Substitutions in a nanobody against a Sphingomonadales toxin

Target toxin sequence: MRDIRLTRAAERDIGDIERFSAAEFGSAATFEYLTGLHEAMAHLRNFPGLGVPRDDLKPDVRSLRYASHRIYYRPMPRGILIQRILHYARQVRREMLDDR

Starting nanobody sequence: QVQLVESGGGLVQAGGSLRLSCTASGYTGDFPAMAWYRQAPGKERELVAAINLLGSTKYADSVKGRFTISRDNTKNTVSLQMDSLKPEDTAVYYCNARLRDIFGRKKLSFWGQGTQVTVSS

Modelled complex:
Amino acid sequence: MRDIRLTRAAERDIGDIERFSAAEFGSAATFEYLTGLHEAMAHLRNFPGLGVPRDDLKPDVRSLRYASHRIYYRPMPRGILIQRILHYARQVRREMLDDR
Amino acid sequence: QVQLVESGGGLVQAGGSLRLSCTASGYTGDFPAMAWYRQAPGKERELVAAINLLGSTKYADSVKGRFTISRDNTKNTVSLQMDSLKPEDTAVYYCNARLRDIFGRKKLSFWGQGTQVTVSS
Repeated sequence: MRDIRLTRAAERDIGDIERFSAAEFGSAATFEYLTGLHEAMAHLRNFPGLGVPRDDLKPDVRSLRYASHRIYYRPMPRGILIQRILHYARQVRREMLDDR
Repeated sequence: QVQLVESGGGLVQAGGSLRLSCTASGYTGDFPAMAWYRQAPGKERELVAAINLLGSTKYADSVKGRFTISRDNTKNTVSLQMDSLKPEDTAVYYCNARLRDIFGRKKLSFWGQGTQVTVSS
């Protein structure tokens, strides 16, 4: 089975999304948003080429829009590495895309 | 074959507590969401609590503050701690697990056989 791995930064990004969404939209909406986010990550695991190449940031990095966010990830031999999950309006710099 | 097995139901006095447990087997991937539903005689099945793989939860208004859902992702086990039980909590409780197919198109839903919870006055 192919794996979904999250960097520490991506884990923090998810926590930030949960806290913001719960405050703004309530727990029911937040539950559905995060369930869909995980489903999108699982879809990328199964089809790593779905995202748009972001060679402008780093080699092998791709991004996929999910609702109000973009998922930044790299395909891996046995799955994918989710590097960041950032609001679509945020400017992204290469320093933000860490493999740890 | 995906199989959901519930345990922990029974008879309890009002004000008491029960802990339900459900383990999913026969599937090697992750379930994005797992949930507990309940159905009282003559009523429609209703959501009680849900938890996703990322740890977000939701609860029916009638159980907020009394019930706590939790999940052990390493064992594909979901639990429901039910405190301060009321007679109106009497129902068959069903474990539910959801996933999408590998293409992300079809939602798949799996159900346990249910466990009876009876809260007496």

The site is a largely helical face of the toxin. The nanobody's CDR2 loop covers a patch that includes target Phe31, Leu34 and His38, while CDR3 pairs arginines with target Glu32 and Glu39 and reaches on to Asn46 and Phe47. Numbering is sequential along each chain and follows no antibody scheme. All structures and outcomes here are computed, and none has been tested by experiment. Each variant is made from, and compared with, the best design so far, called the working design.

1. Swap in I102V and the binder is predicted to bind about as well as the starting design. In CDR3, Ile102 packs against target Asn46 and Phe47 and hydrogen-bonds to Asn46 through its backbone. The shorter valine keeps only the packing on Asn46, a loss that appears to cost little. Ile102 stays.

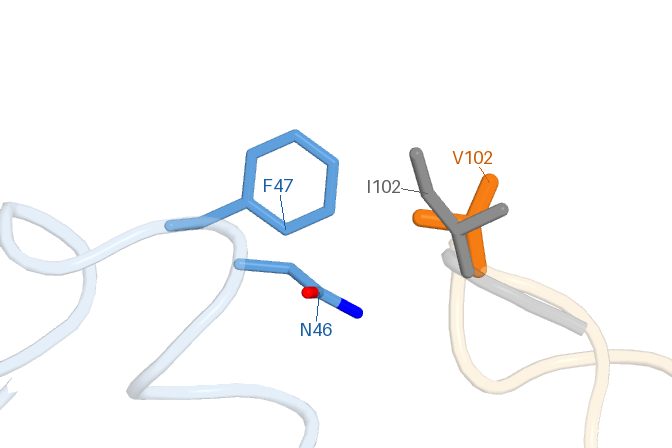
I102V beside target Asn46 and Phe47, with the old side chain gray, the new one orange and target residues blue. Each close-up shows one of several predicted models, with close polar atoms joined by dashes; some don't hold up in repeat predictions, and the text doesn't count them.

2. The next variant combines D30E and I102F, and in the model it enhances binding. Residue 30 in CDR1 has no consistent target contact as either acid. Phe102 keeps all of isoleucine's contacts, and its ring may sit better against target Phe47, but the gain cannot be assigned to either substitution alone. Both enter the working design.

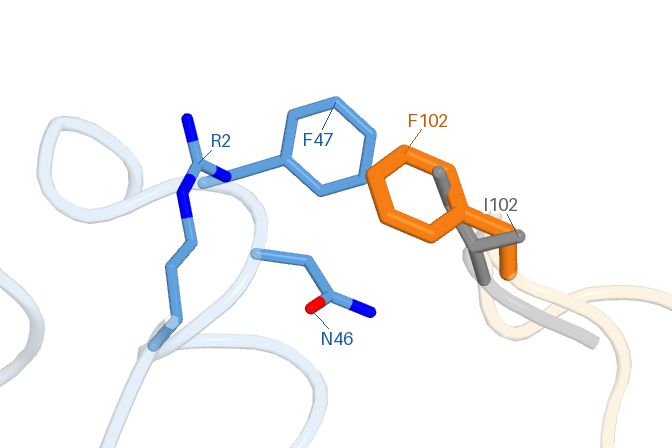
I102F with target Arg2, Asn46 and Phe47.

3. Following K58N and F102L, predicted binding is essentially unaltered. In CDR2, Asn58 still lies against target Ala28 and Phe31 but gives up lysine's salt bridge to Glu32. Leu102 keeps its packing without the backbone hydrogen bond, and binder Ser56 loses contact with target Phe31. These interactions seem dispensable, though offsetting effects are possible. Neither substitution is kept.

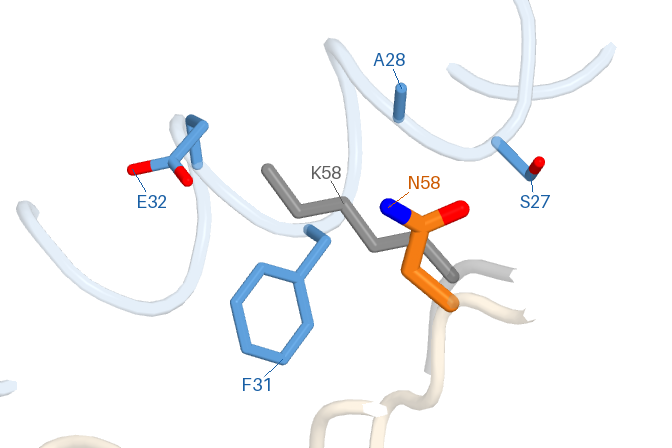
K58N with target Ser27, Ala28, Phe31 and Glu32.

4. With R100K, predicted binding goes down sharply. Arg100 in CDR3 packs against target Glu39 and forms a salt bridge with it, whereas the lysine variant yields no reliable model of the complex. Since lysine is also positive, arginine's reach and its flat, multiply hydrogen-bonding guanidinium group probably matter as well as charge. Arg100 stays.

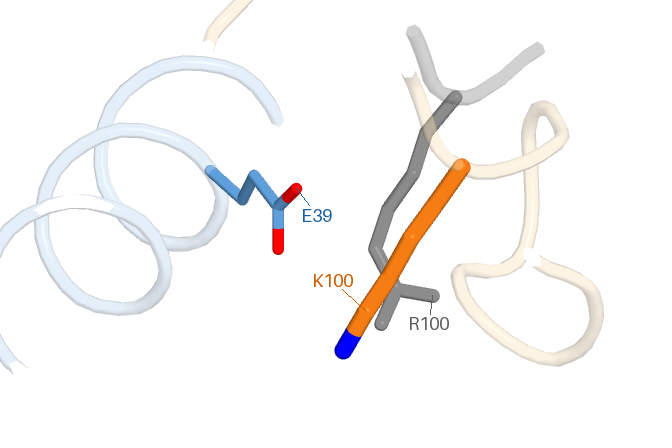
R100K with target Glu39.

5. Predicted affinity after S56D stands far below that of the working design. Ser56 in CDR2 rests against target Phe31 and Leu34, and with aspartate the binder cannot be placed with confidence. A larger, charged group may fit poorly beside these hydrophobic residues, or it may disturb the loop's shape. Serine is retained.

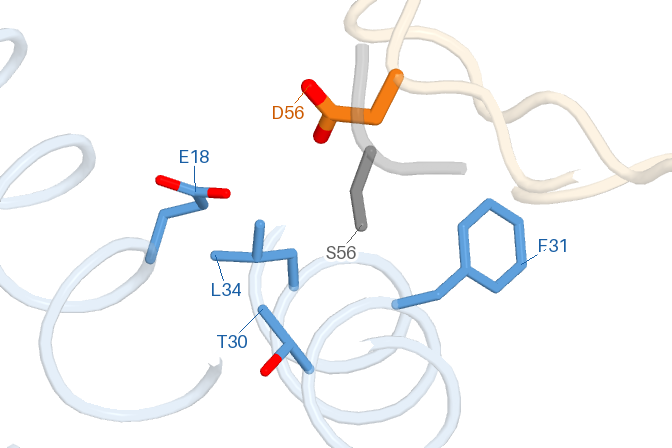
S56D with target Glu18, Thr30, Phe31 and Leu34.

6. Swap in N52W and L53N, both in CDR2, and the predicted result is a much weaker binder. Asn52 packs against target Phe31 and Thr35, hydrogen-bonding to the backbone of the first and also to the second, while Leu53 lies against His38. No dependable complex emerges. Tryptophan is probably too bulky to reproduce those bonds, but the polar residue at 53 could also be responsible. Both are discarded.

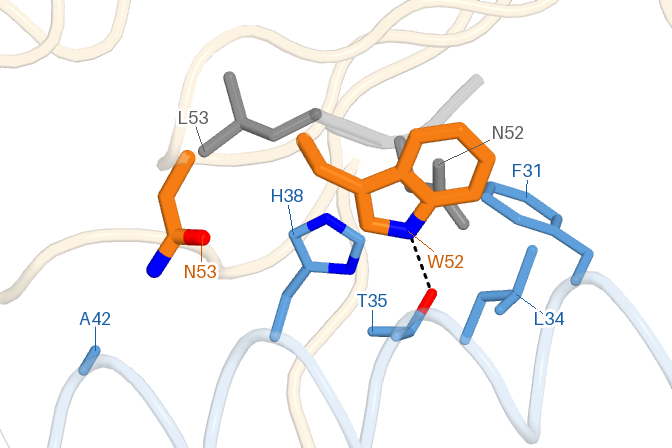
N52W and L53N with target Phe31, Leu34, Thr35, His38 and Ala42.

7. Modeled next is R100D, which appears to impair binding severely. It puts an acid where arginine pairs with target Glu39, and no credible binding arrangement remains. Like charges would repel, but lysine also fails here, so the shared explanation is probably the loss of arginine's particular fit. The working design is unchanged.

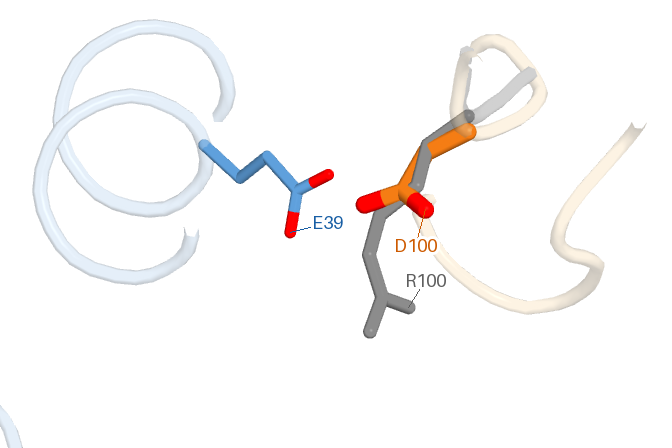
R100D with target Glu39.

8. Following A33S and S56G, predicted binding is greatly reduced. Ala33 in CDR1 and Ser56 both touch target Phe31, and Ser56 also meets Leu34. The modeled complex is too uncertain to give new contacts. Added polarity at 33 or added flexibility at 56 could unsettle this patch, and the variant cannot separate the two. Neither is adopted.

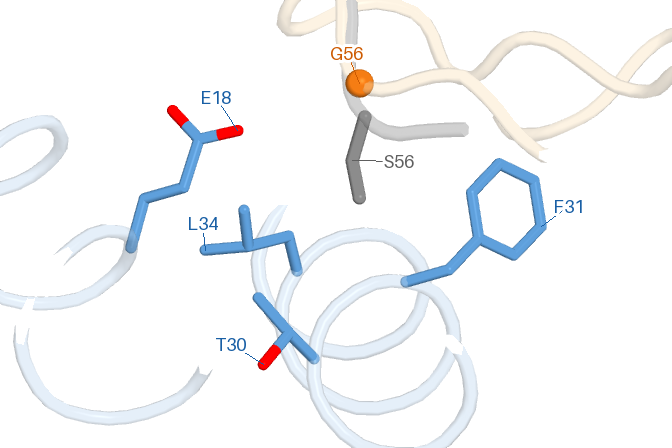
S56G with target Glu18, Thr30, Phe31 and Leu34.

9. With R98G, computed binding falls steeply. Arg98 in CDR3 forms a salt bridge with target Glu32, and without its side chain the binder has no well-defined position on the toxin. The ion pair is likely an anchor, although glycine may also loosen the loop. Arg98 stays.

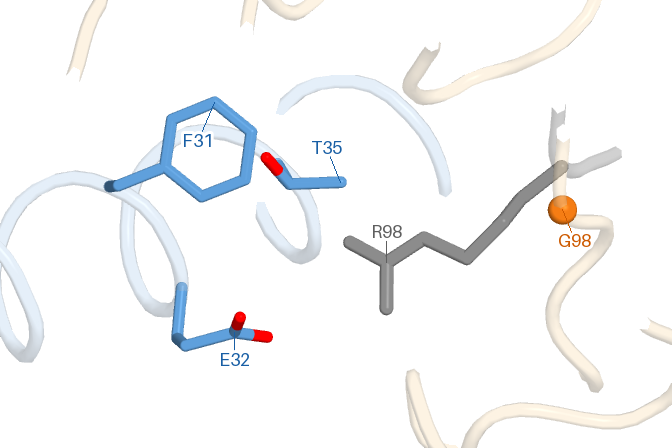
R98G with target Phe31, Glu32 and Thr35.

10. Predicted affinity after L54F stands above that of the working design. Leu54 in CDR2 sits among target Ile14, Leu34, Leu37 and His38. Phenylalanine keeps these neighbors and reaches Met41, while binder Pro32 gains contact with target His38. The larger ring plausibly fills this mostly hydrophobic pocket more completely. Phe54 is carried forward.

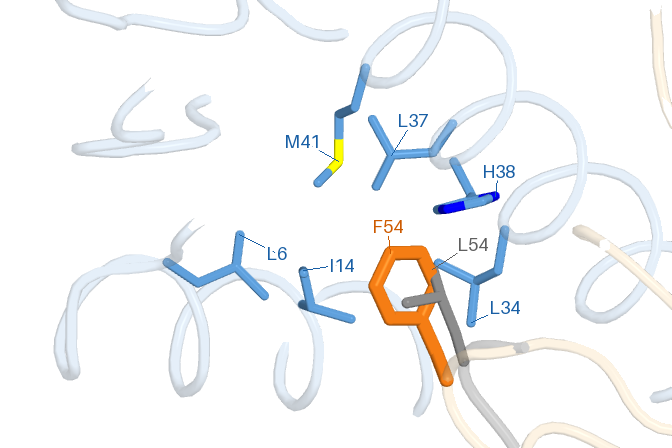
L54F with target Leu6, Ile14, Leu34, Leu37, His38 and Met41.

11. Swap in F54N and the binder is expected to be far weaker. A small polar amide replaces the ring in that same pocket, and no trustworthy complex is found. Asparagine would bury less nonpolar surface and probably finds few hydrogen-bond partners to replace the water it sheds. Phe54 stays.

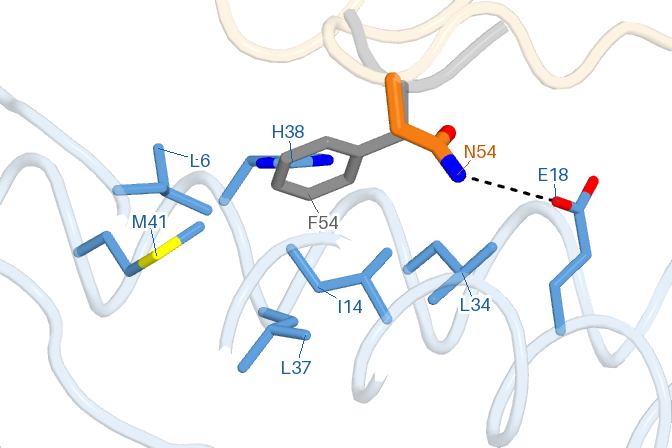
F54N with target Leu6, Ile14, Glu18, Leu34, Leu37, His38 and Met41.

12. The next model carries G29Y and K58N, and it points to stronger binding. Gly29 in CDR1 only grazes target Met1, whereas tyrosine packs against Met1 and Arg45 and hydrogen-bonds to the backbone of Arg2. Asn58 again trades away the Glu32 salt bridge while staying against Ala28 and Phe31. The new contacts make tyrosine a plausible source of the gain, but it is not tested alone. Both join the working design.

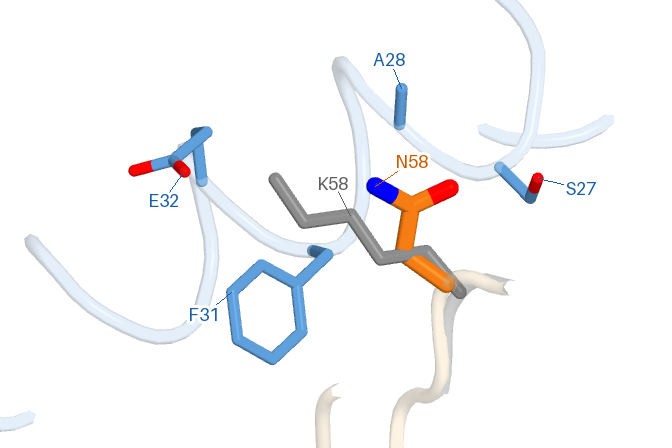
K58N with target Ser27, Ala28, Phe31 and Glu32.

13. Following Y29F and R98Y, predicted binding is drastically reduced. The first removes the hydroxyl from the ring that reaches target Met1, Arg2 and Arg45, and the second removes the charge paired with Glu32. The binder's placement becomes uncertain. Given the glycine result, losing Arg98 could be enough, though Phe29 may contribute. Both are rejected.

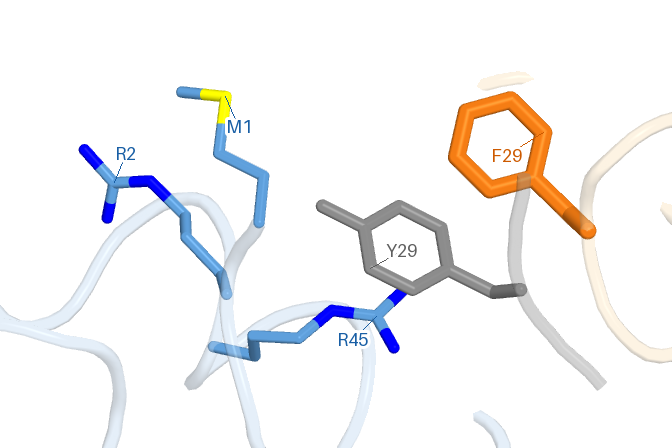
Y29F with target Met1, Arg2 and Arg45.

14. With Y29F and N58L, modeled binding goes down. Phe29 still packs against target Met1 and Arg45 but lacks the hydrogen bond to Arg2. Leu58 adds target Ser27 to Ala28 and Phe31, and binder Ala33 regains contact with Phe31. The extra packing may not make up for the lost bond, or leucine may itself be unfavorable. Tyr29 and Asn58 remain.

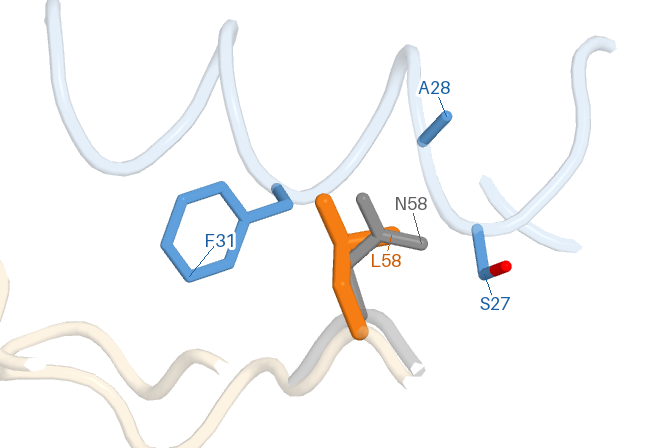
N58L with target Ser27, Ala28 and Phe31.

15. Computed affinity after L53V exceeds that of the working design. Valine, like leucine, lies against target His38. Binder Ala33 picks up target Phe31, while binder Pro32 loses His38. The contacts offer no clear explanation, though a compact nonpolar side chain might let the loops settle better. Val53 is carried forward.

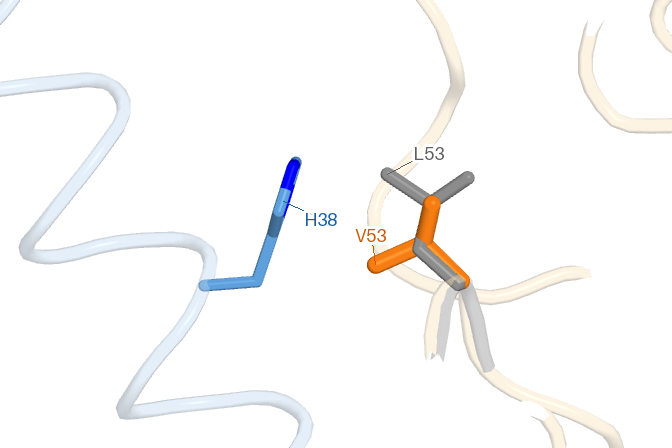
L53V with target His38.

16. Swap in S56G on its own and the prediction is a much weaker binder. Ser56 now only brushes target Thr30, Phe31 and Leu34, yet glycine leaves no convincing complex. Such light contact does not account for so large a loss. Since aspartate also fails, serine may help hold CDR2 in shape. It stays.

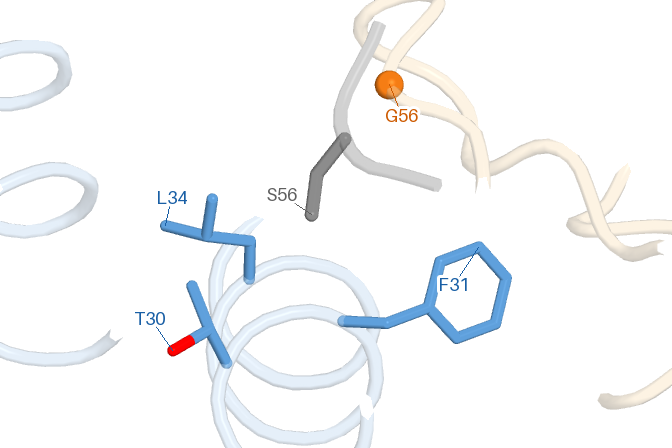
S56G with target Thr30, Phe31 and Leu34.

17. Modeled here are Y29F and F54L, which appear to impair binding. Phe29 keeps only target Arg45, losing Met1 and the bond to Arg2. Leu54 touches the same target residues as phenylalanine does in the working design: Ile14, Leu34, His38 and Met41. Elsewhere, binder Glu30 gains packing and a hydrogen bond with target His38, and binder Ser56 packs against Phe31. The missing hydroxyl and a less completely filled pocket could each contribute to the decline. Neither substitution is kept.

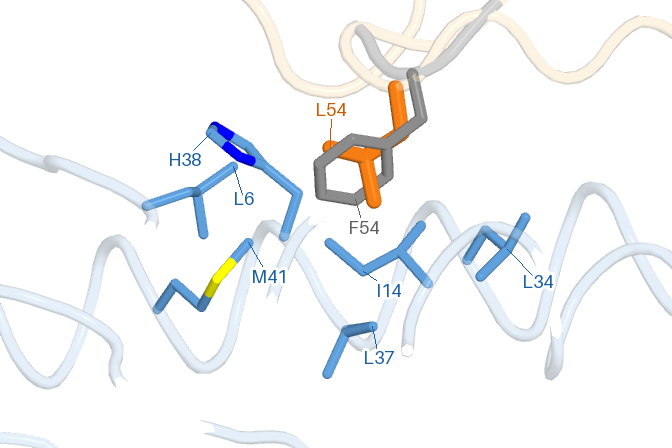
F54L with target Leu6, Ile14, Leu34, Leu37, His38 and Met41.

The best design overall is variant 15, which carries G29Y, D30E, L53V, L54F, K58N and I102F. Its interface is modeled with confidence, and it is predicted to bind far better than the starting design.

Final nanobody sequence: QVQLVESGGGLVQAGGSLRLSCTASGYTYEFPAMAWYRQAPGKERELVAAINVFGSTNYADSVKGRFTISRDNTKNTVSLQMDSLKPEDTAVYYCNARLRDFFGRKKLSFWGQGTQVTVSS

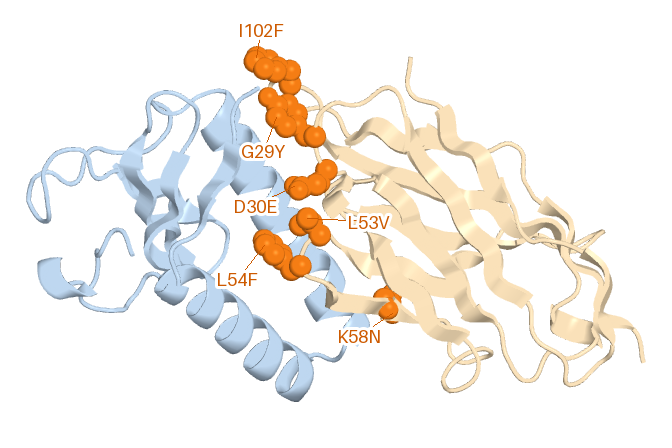
The final complex, with the target pale blue, the binder pale orange and side chains that differ from the start shown as orange spheres.

Against this target, the predictions favor two charged anchors and a well-filled hydrophobic pocket. The anchors are binder Arg98, facing target Glu32, and binder Arg100, facing Glu39. The pocket, formed by target Ile14, Leu34, His38 and Met41, takes binder residue 54 and prefers phenylalanine to leucine. Nearby, the models favor valine at binder position 53 against target His38, serine at 56, and Asn52 hydrogen-bonded to target Phe31 and Thr35.

At the edge of the site, binder Tyr29 reaches target Met1, Arg2 and Arg45, although the evidence for it comes only from paired substitutions. Binder positions 58 and 102 look more tolerant: the first accepts lysine or asparagine, and the second accepts several hydrophobic side chains near target Asn46 and Phe47.

The predictions argue against replacing either arginine, even with lysine at 100, against a small polar residue at 54, and against glycine or aspartate at 56. More tentatively, they disfavor bulk at 52 and loss of the tyrosine hydroxyl at 29.